A leucine on the surface of a helix, flanked by a second leucine and a tyrosine, marks our site. The target is a nucleotidyltransferase domain-containing protein from Bacillales, and we approach it with a 64-residue minibinder. Every structure and outcome here is a computed prediction, plausible but untested by experiment.

The target sequence is: MTAIKSSQLDFVVNVMKDFKYPWLFAGGWSIDLGIGKVTRDHEDVDICIFREHALEVLLYFSEWTIYVAIPGEGRLELCQTLKDLDPPRYGLHLHRDHDFIEILLTDRSEDNILFRKNHHISMNYKQFVQEDSLNRKYVAPEW

The starting binder is: MKKKLPVKKLLKVAKEVFKQYKDDVAVLAVRVLERPNPPARIVKIVYEYFEKKYPGLIKKIEEL

Predicted starting complex, target first:
């Protein structure tokens, strides 16, 4: 049982300490947490939050500047309304001073996590959510 | 609603929503609305949420 130590992960845990809804480390960090060791330098931290909590994200991060990535256009727009986060949009870039977090909105139907590019591909919630020895939750690396 | 709602009145609504319905969104709304200068876009998002989920409640509380 190996515990990864990282100031990037600790920062995000502290930022998210009062967020009452499920959230998971995602992207490159989910791979390293799954392996149990740091395999490369990470520039950013990605976290997964389920889309049904998009409103709570906007309120929780009200002091942050939130941009939404526009799929297929290679650009960002300032997030101004909850409707700005409707599918197919899923990527949020959150800035506060020098801090940066990326949130990936993930769709689910009950306990079935839906793959963004094809909702016929799914994973059960228990398989999707993994946990390390420090009780940090992360997206299954195979996702 | 096209015009700005006074933040103090919307804060009162958010507190009532939490007390009456235990809606966790209202807790987050109270935190934002208690700031000295809450961002206008967030205030609008909160207003629209309460108006959609609890129709007529904002108007009722405004009349008190």
């Amino acid at each position: 049982m190996t515990a990864i130590k990282s100031s990037q992960l600790d920062f995000v845990v502290n930022v998210m300490k009062d967020f009452k809804y499920p959230w998971l480390f995602a992207g490159g960090w989910s791979i390293d947490l799954g392996i149990g060791k740091v395999t490369r330098d990470h520039e950013d931290v990605d976290i997964c939050i389920f889309r049904e909590h998009a409103l709570e994200v906007l309120l929780y991060f009200s002091e942050w500047t939130i941009y939404v990535a526009i799929p297929g256009e290679g650009r960002l727009e300032l997030c101004q309304t909850l409707k700005d986060l409707d599918p197919p949009r899923y990527g949020l870039h959150l800035h506060r001073d020098h801090d940066f977090i990326e949130i990936l909105l993930t769709d689910r139907s009950e306990d079935n996590i839906l793959f963004r590019k094809n909702h016929h591909i799914s994973m059960n919630y228990k398989q999707f959510v993994q946990e390390d020895s420090l009780n940090r939750k992360y997206v299954a690396p195979e996702w | 609603m096209k015009k700005k709602l006074p933040v103090k009145k919307l804060l009162k609504v958010a507190k009532e929503v939490f007390k009456q319905y235990k809606d966790d969104v209202a807790v987050l709304a109270v935190r934002v609305l208690e700031r000295p200068n809450p961002p206008a876009r967030i205030v609008k998002i909160v207003y629209e949420y309460f108006e959609k989920k609890y129709p007529g409640l904002i108007k009722k509380i405004e009349e008190l």

On the binder's second helix, Leu28 rests against that leucine, target Leu59, while Val25 meets target Leu55 and Glu56, and Val32 meets target Ser62. A loop brings binder Arg35 to target Glu63. On the binder's third helix, Ile42, Ile45 and Tyr49 touch target Ser62, Thr81 and Leu55, respectively. Substitutions are always made in the best binder so far, the parent sequence.

## Design 1

We change leucine 28 to isoleucine, arginine 41 to leucine and isoleucine 42 to lysine. Leu28 lies against target Glu56, Leu59 and Tyr60, Arg41 grazes the target around Gln80, and Ile42 touches target Ser62.

Predicted affinity decreases sharply, and no reliable binding pose emerges, so we cannot single out a cause.

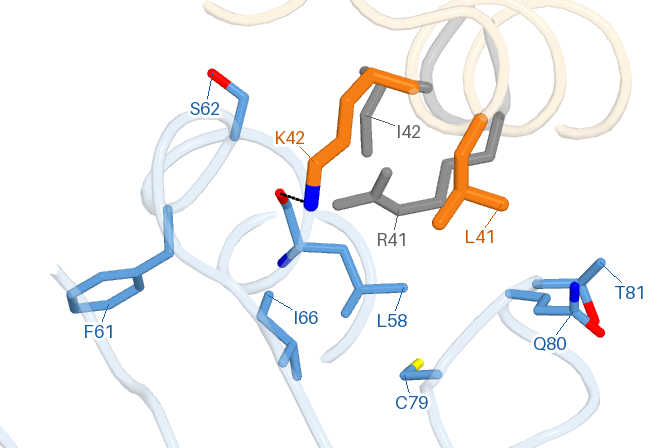
Isoleucine 42 to lysine and arginine 41 to leucine, with old side chains gray, new ones orange, and target residues, including Ser62 and Gln80, blue. Dashes in these pictures mark polar contacts in a single prediction; the text goes by what most predictions agree on, which may be fewer bonds.

## Design 2

Next come proline 39 to serine, arginine 41 to leucine and isoleucine 45 to glutamine. Pro39 and Arg41 only brush the target near Ser62, while Ile45 rests on target Thr81.

The design underperforms in silico. Leu41 meets target Gln80, Gln45 still reaches Thr81, and Ser39 has no lasting contact. Losing a hydrophobic side chain or a loop-stiffening proline may be responsible.

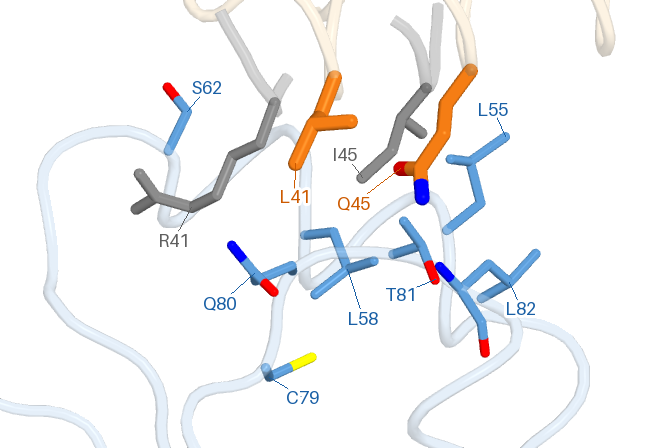
Isoleucine 45 to glutamine and arginine 41 to leucine, beside target Gln80 and Thr81.

## Design 3

We take lysine 44 to arginine, at a third-helix position with no persistent target contact.

Predicted binding is essentially unchanged. Arginine keeps the charge and likewise stays off the target, and the parent sequence stands.

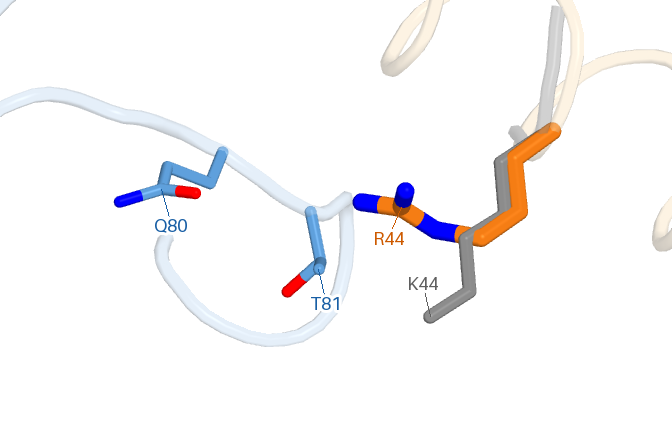
Lysine 44 to arginine, with target Gln80 and Thr81.

## Design 4

Now we pair aspartate 24 to tyrosine with arginine 35 to glycine. Asp24 skims target Tyr21, while Arg35 makes a hydrogen bond to target Ser62 and a salt bridge to Glu63.

The design is about level by the score and is not kept. Tyr24 settles against target Lys20 and Tyr21, while Gly35 loses the loop's contacts, so a gain may offset a loss.

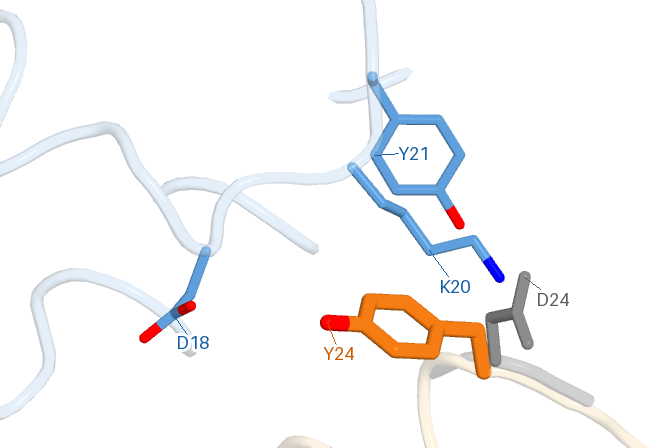
Aspartate 24 to tyrosine, near target Lys20 and Tyr21.

## Design 5

Consider valine 32 to threonine with arginine 35 to histidine. Both original residues touch target Ser62, and the arginine also pairs with target Glu63.

Predicted binding is weaker. Thr32 stays on Ser62, and His35 replaces the salt bridge with a hydrogen bond to Glu63. Partly burying threonine's hydroxyl could be costly, though neither substitution is isolated.

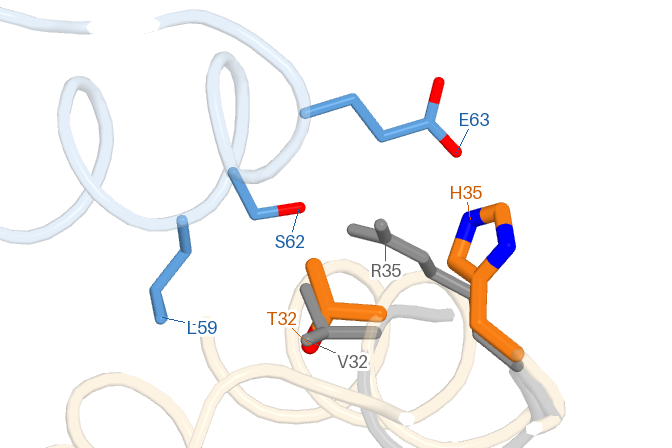
Arginine 35 to histidine and valine 32 to threonine, facing target Leu59, Ser62 and Glu63.

## Design 6

Here we change only arginine 35 to lysine, at the loop position that engages target Ser62 and Glu63.

Predicted affinity increases, and this becomes the parent sequence. Lys35 keeps the salt bridge but drops the hydrogen bond to Ser62, and binder Leu28 loses touch with target Tyr60. These contacts do not explain the gain.

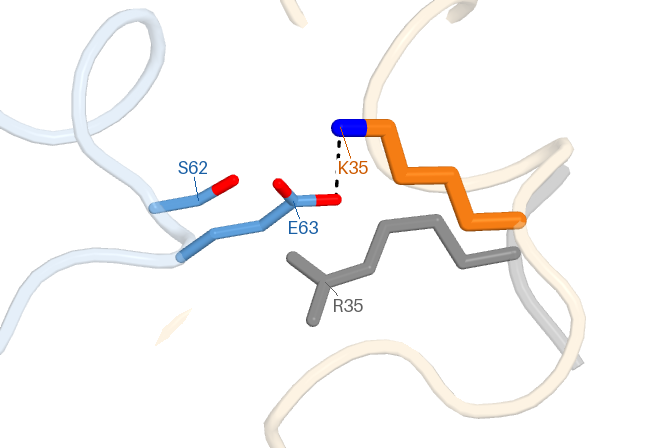
Arginine 35 to lysine, beside target Ser62 and Glu63.

## Design 7

We combine arginine 41 to glutamine with isoleucine 42 to alanine. In this parent sequence, Arg41 hydrogen-bonds to the backbone of target Trp64, and Ile42 leans on target Ser62.

The pair is predicted to impair binding severely, and the pose is uncertain. Alanine may be too small to fill the space isoleucine leaves.

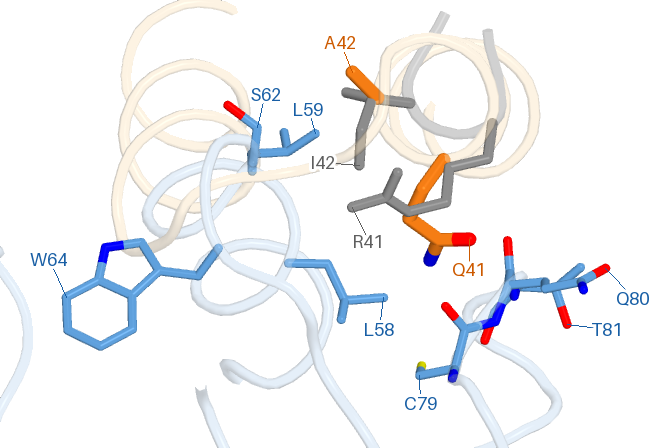
Arginine 41 to glutamine and isoleucine 42 to alanine, overlaid on the earlier pose near target Ser62 and Trp64.

## Design 8

The substitutions are arginine 31 to tyrosine and arginine 41 to leucine. Arg31 just reaches target Asp18, and Arg41 bonds to the target backbone at Trp64.

This design is far inferior by the score. Tyr31 finds no steady partner, and Leu41 lies on target Gln80 but cannot supply that hydrogen bond. Binder Ile45 moves from target Thr81 to Leu55 and Leu58, suggesting an unfavorable shift of the third helix.

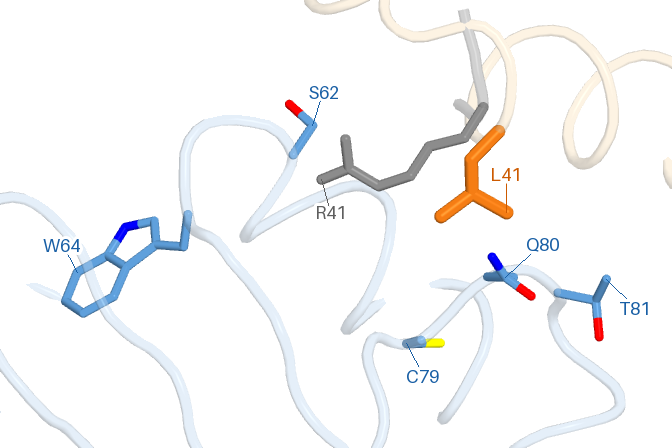
Arginine 41 to leucine, among target Trp64, Cys79 and Gln80.

## Design 9

We change lysine 35 to asparagine and isoleucine 42 to leucine. Lys35 holds the salt bridge to target Glu63, and Ile42 sits on target Ser62.

The design outperforms in silico, and both substitutions enter the parent sequence. Asn35 hardly reaches Glu63, while Leu42 stays on Ser62. Binder Leu28 regains target Tyr60 and binder Val46 meets target Leu59, although binder Val25 and Val32 lose some packing. Leucine's shape may seat the helices better, and the salt bridge appears dispensable here.

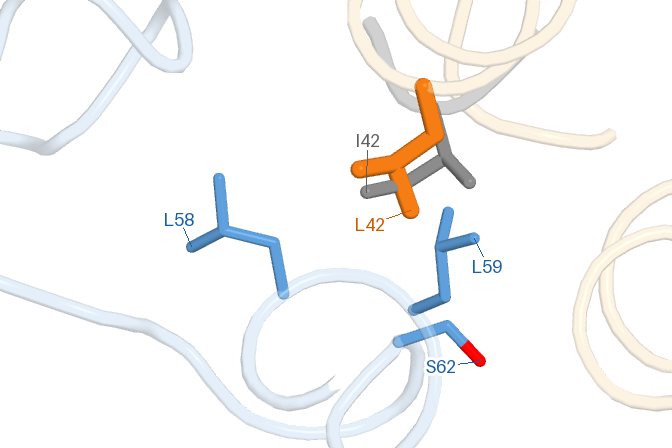
Isoleucine 42 to leucine, with target Leu58, Leu59 and Ser62.

## Design 10

Now take leucine 28 to methionine alone. This leucine nestles among target Glu56, Leu59 and Tyr60.

Predicted binding is much weaker, with no dependable pose. Since methionine is also hydrophobic, the pocket probably favors leucine's branched shape over a longer, more flexible chain.

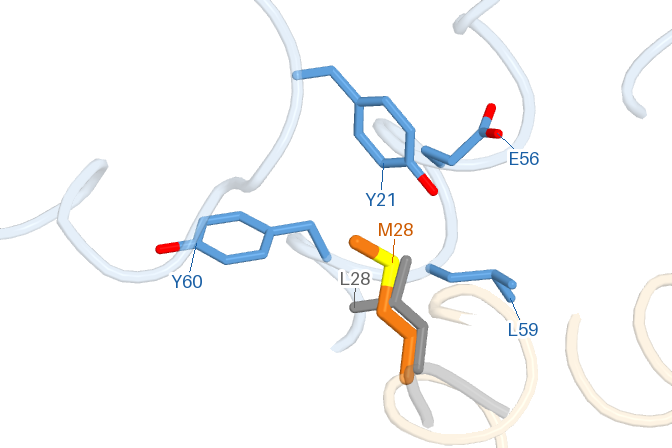
Leucine 28 to methionine, with target Glu56, Leu59 and Tyr60.

## Design 11

We return leucine 42 to isoleucine and change isoleucine 45 to glutamate. These positions touch target Ser62 and Thr81, respectively.

Predicted affinity decreases. Yet Ile42 adds target Leu58, and Glu45 keeps Thr81 while hydrogen-bonding to the backbone of target Leu82. Stripping water from glutamate may cost more than that bond repays, or the reversion may undo an earlier gain.

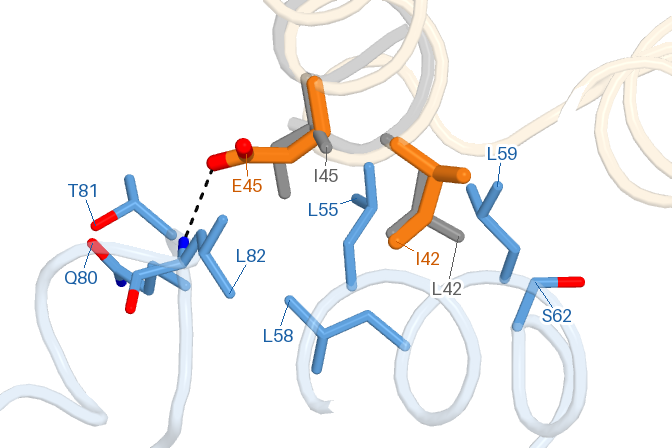
Isoleucine 45 to glutamate and leucine 42 to isoleucine, near target Leu58, Ser62, Thr81 and Leu82.

## Design 12

Here we have aspartate 24 to glycine, leucine 28 to valine and tyrosine 49 to arginine. Asp24 now forms a salt bridge with target Lys20, Leu28 fills the pocket beside target Leu59, and Tyr49 covers target Leu55.

The design underperforms badly in silico and has no settled pose. Shortening Leu28 is a plausible cause, but each substitution replaces an interacting side chain.

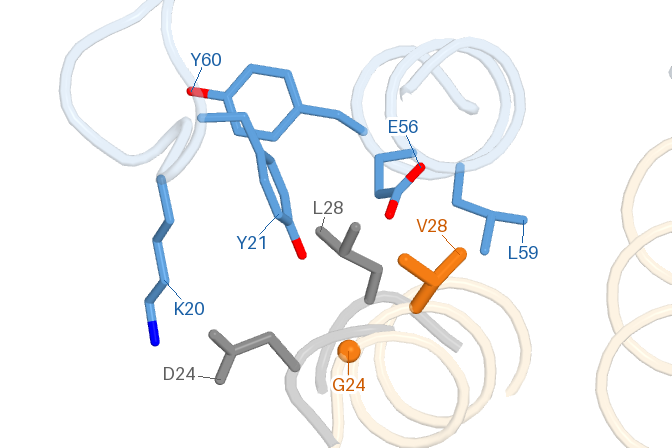
Leucine 28 to valine and aspartate 24 to glycine, overlaid on the earlier pose near target Lys20, Leu59 and Tyr60.

## Design 13

Next are arginine 31 to glutamate and arginine 41 to lysine. Arg31 lightly touches target Tyr60, and Arg41 lies along target Gln80.

Predicted affinity decreases steeply. Lys41 keeps Gln80 and bonds to the backbone of target Cys79, but Glu31 has no stable contact, and binder Asp24 loses its salt bridge to target Lys20. Reversing a charge near this rather acidic surface may be the problem.

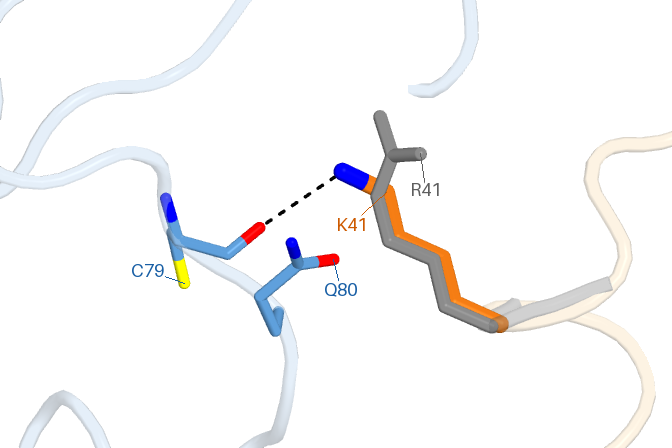
Arginine 41 to lysine, beside target Cys79 and Gln80.

## Design 14

We change aspartate 24 to glutamate, leucine 28 to glycine and arginine 41 to lysine. The original residues meet the target at Lys20, the Leu59 pocket and Gln80, respectively.

The result is far inferior by the score, without a trustworthy pose. Glycine would empty the pocket and could loosen the helix, though the other substitutions may contribute.

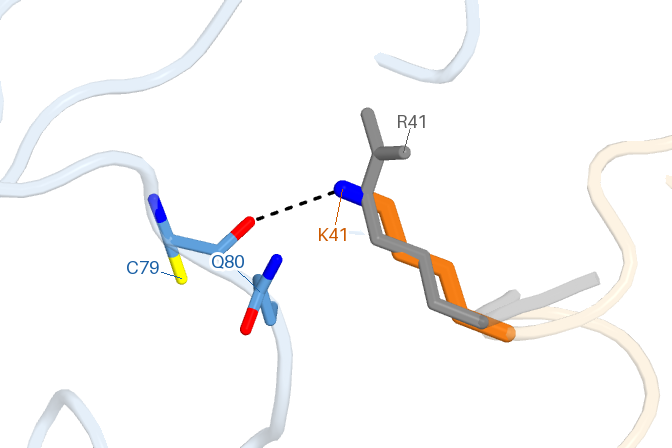
Arginine 41 to lysine, with target Cys79 and Gln80.

## Design 15

Consider leucine 42 to glutamate with isoleucine 45 to valine. Leu42 rests on target Ser62, and Ile45 on target Thr81.

Together they are predicted to impair binding greatly, and the binder cannot be placed with confidence. A charge near the target's leucines and a smaller side chain at Thr81 could both hurt.

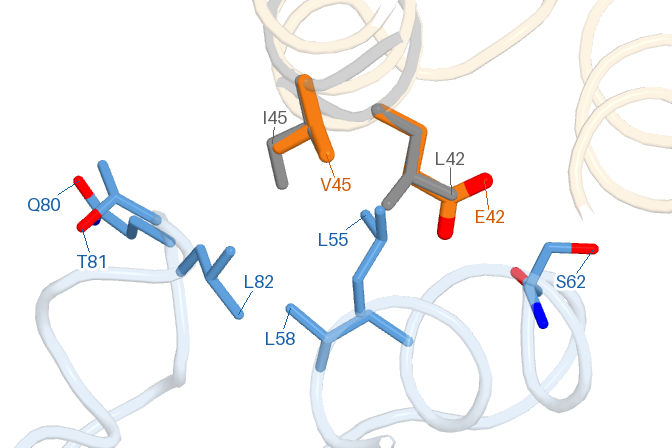
Isoleucine 45 to valine and leucine 42 to glutamate, overlaid on the earlier pose near target Leu58, Ser62 and Thr81.

## Design 16

This time arginine 31 to tryptophan accompanies isoleucine 45 to valine. Arg31 grazes target Tyr60, and Ile45 contacts target Thr81.

Predicted binding is far weaker, again with an uncertain pose. Valine's recurrence hints that position 45 needs isoleucine's bulk, but losing Arg31 is another candidate.

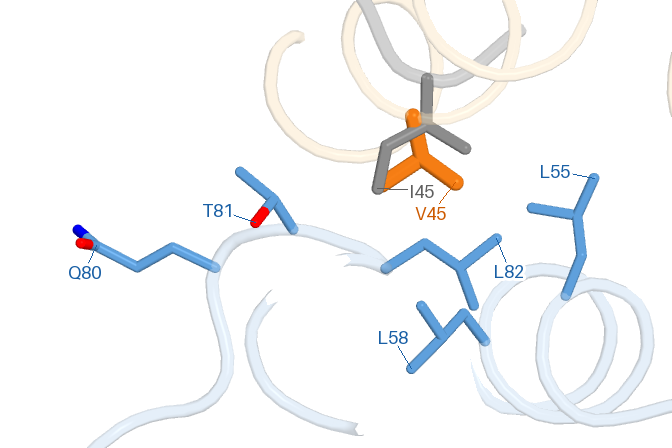
Isoleucine 45 to valine, near target Leu55, Thr81 and Leu82.

## Design 17

We change valine 25 to proline, where the second helix touches target Glu56.

The design underperforms in silico. Pro25 reaches both target Leu55 and Glu56, but binder Val46 loses target Leu59. Proline's constrained backbone may alter how the helix sits.

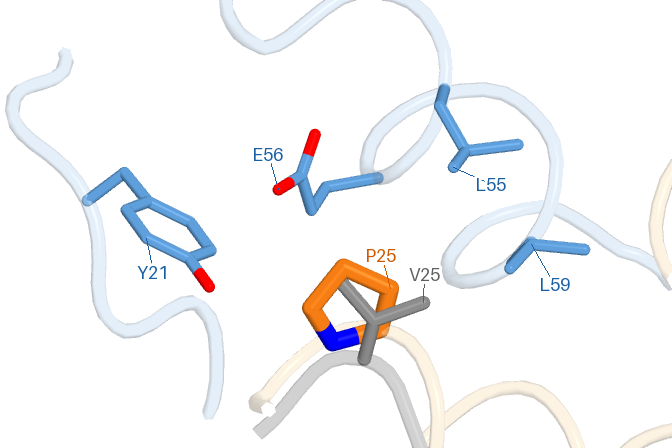
Valine 25 to proline, facing target Leu55 and Glu56.

## Design 18

Now come aspartate 24 to glutamate, alanine 29 to isoleucine and arginine 41 to asparagine. Asp24 pairs with target Lys20, Ala29 scarcely reaches target Leu59, and Arg41 lies against target Gln80.

The combination is predicted to improve binding and becomes the parent sequence. Ile29 presses on Leu59, Asn41 hydrogen-bonds to the Gln80 backbone, and binder Leu42 gains target Leu58. Glu24 gives up the salt bridge, and binder Val46 leaves Leu59. The new hydrophobic packing and hydrogen bond probably outweigh those losses, though no single substitution can take the credit.

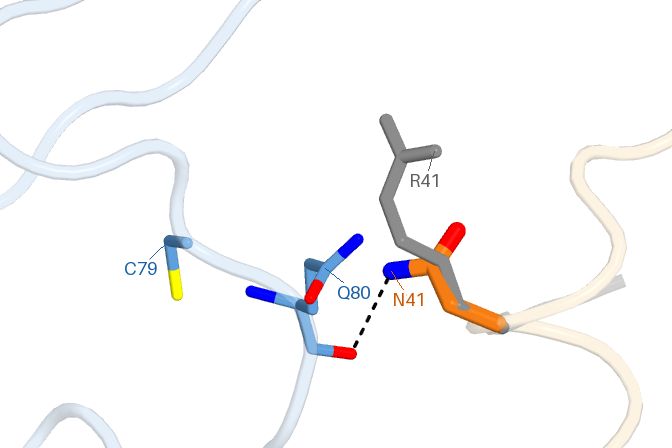
Arginine 41 to asparagine, beside target Cys79 and Gln80.

## Design 19

We take isoleucine 61 to valine, at a fourth-helix position with no regular target contact.

Predicted affinity holds about steady. Valine also stays clear of the target, and we keep the parent sequence.

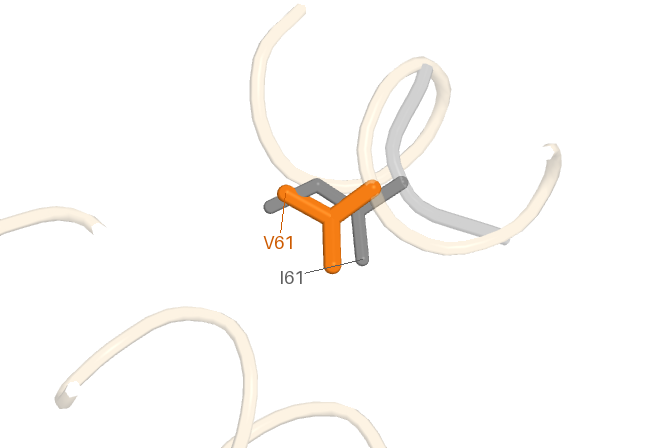
Isoleucine 61 to valine, with no target residue close enough to show.

## What the predictions favor

The best overall is design 18, with far stronger predicted binding than the start. It carries Glu24, Ile29, Asn35, Asn41 and Leu42.

Its sequence is: MKKKLPVKKLLKVAKEVFKQYKDEVAVLIVRVLENPNPPANLVKIVYEYFEKKYPGLIKKIEEL

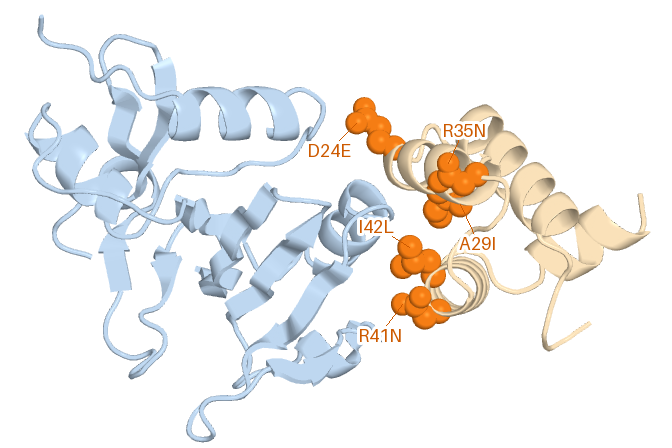
The whole final complex, with the target pale blue, the binder pale orange, and side chains that differ from the start as orange spheres.

The predictions favor a closely fitted hydrophobic face around target Leu59. Binder Leu28 is central, supported by Ile29 and Val32, with Val25 on target Glu56. From the third helix, they favor Leu42 against target Leu58 and Ser62 and Ile45 against target Thr81, while Tyr49 covers target Leu55.

At the rim, the best design uses neutral polar side chains, Asn35 in the loop and Asn41 bonded to the target backbone, and does without the earlier salt bridges. Extra contacts alone do not guarantee stronger predicted binding.

The clearest things to avoid are replacing binder Leu28, even with methionine, and putting proline at 25. More tentatively, because these substitutions come in combinations, the predictions favor keeping binder Arg31 and avoiding leucine at 41, charged or tiny residues at 42, and smaller or polar residues at 45.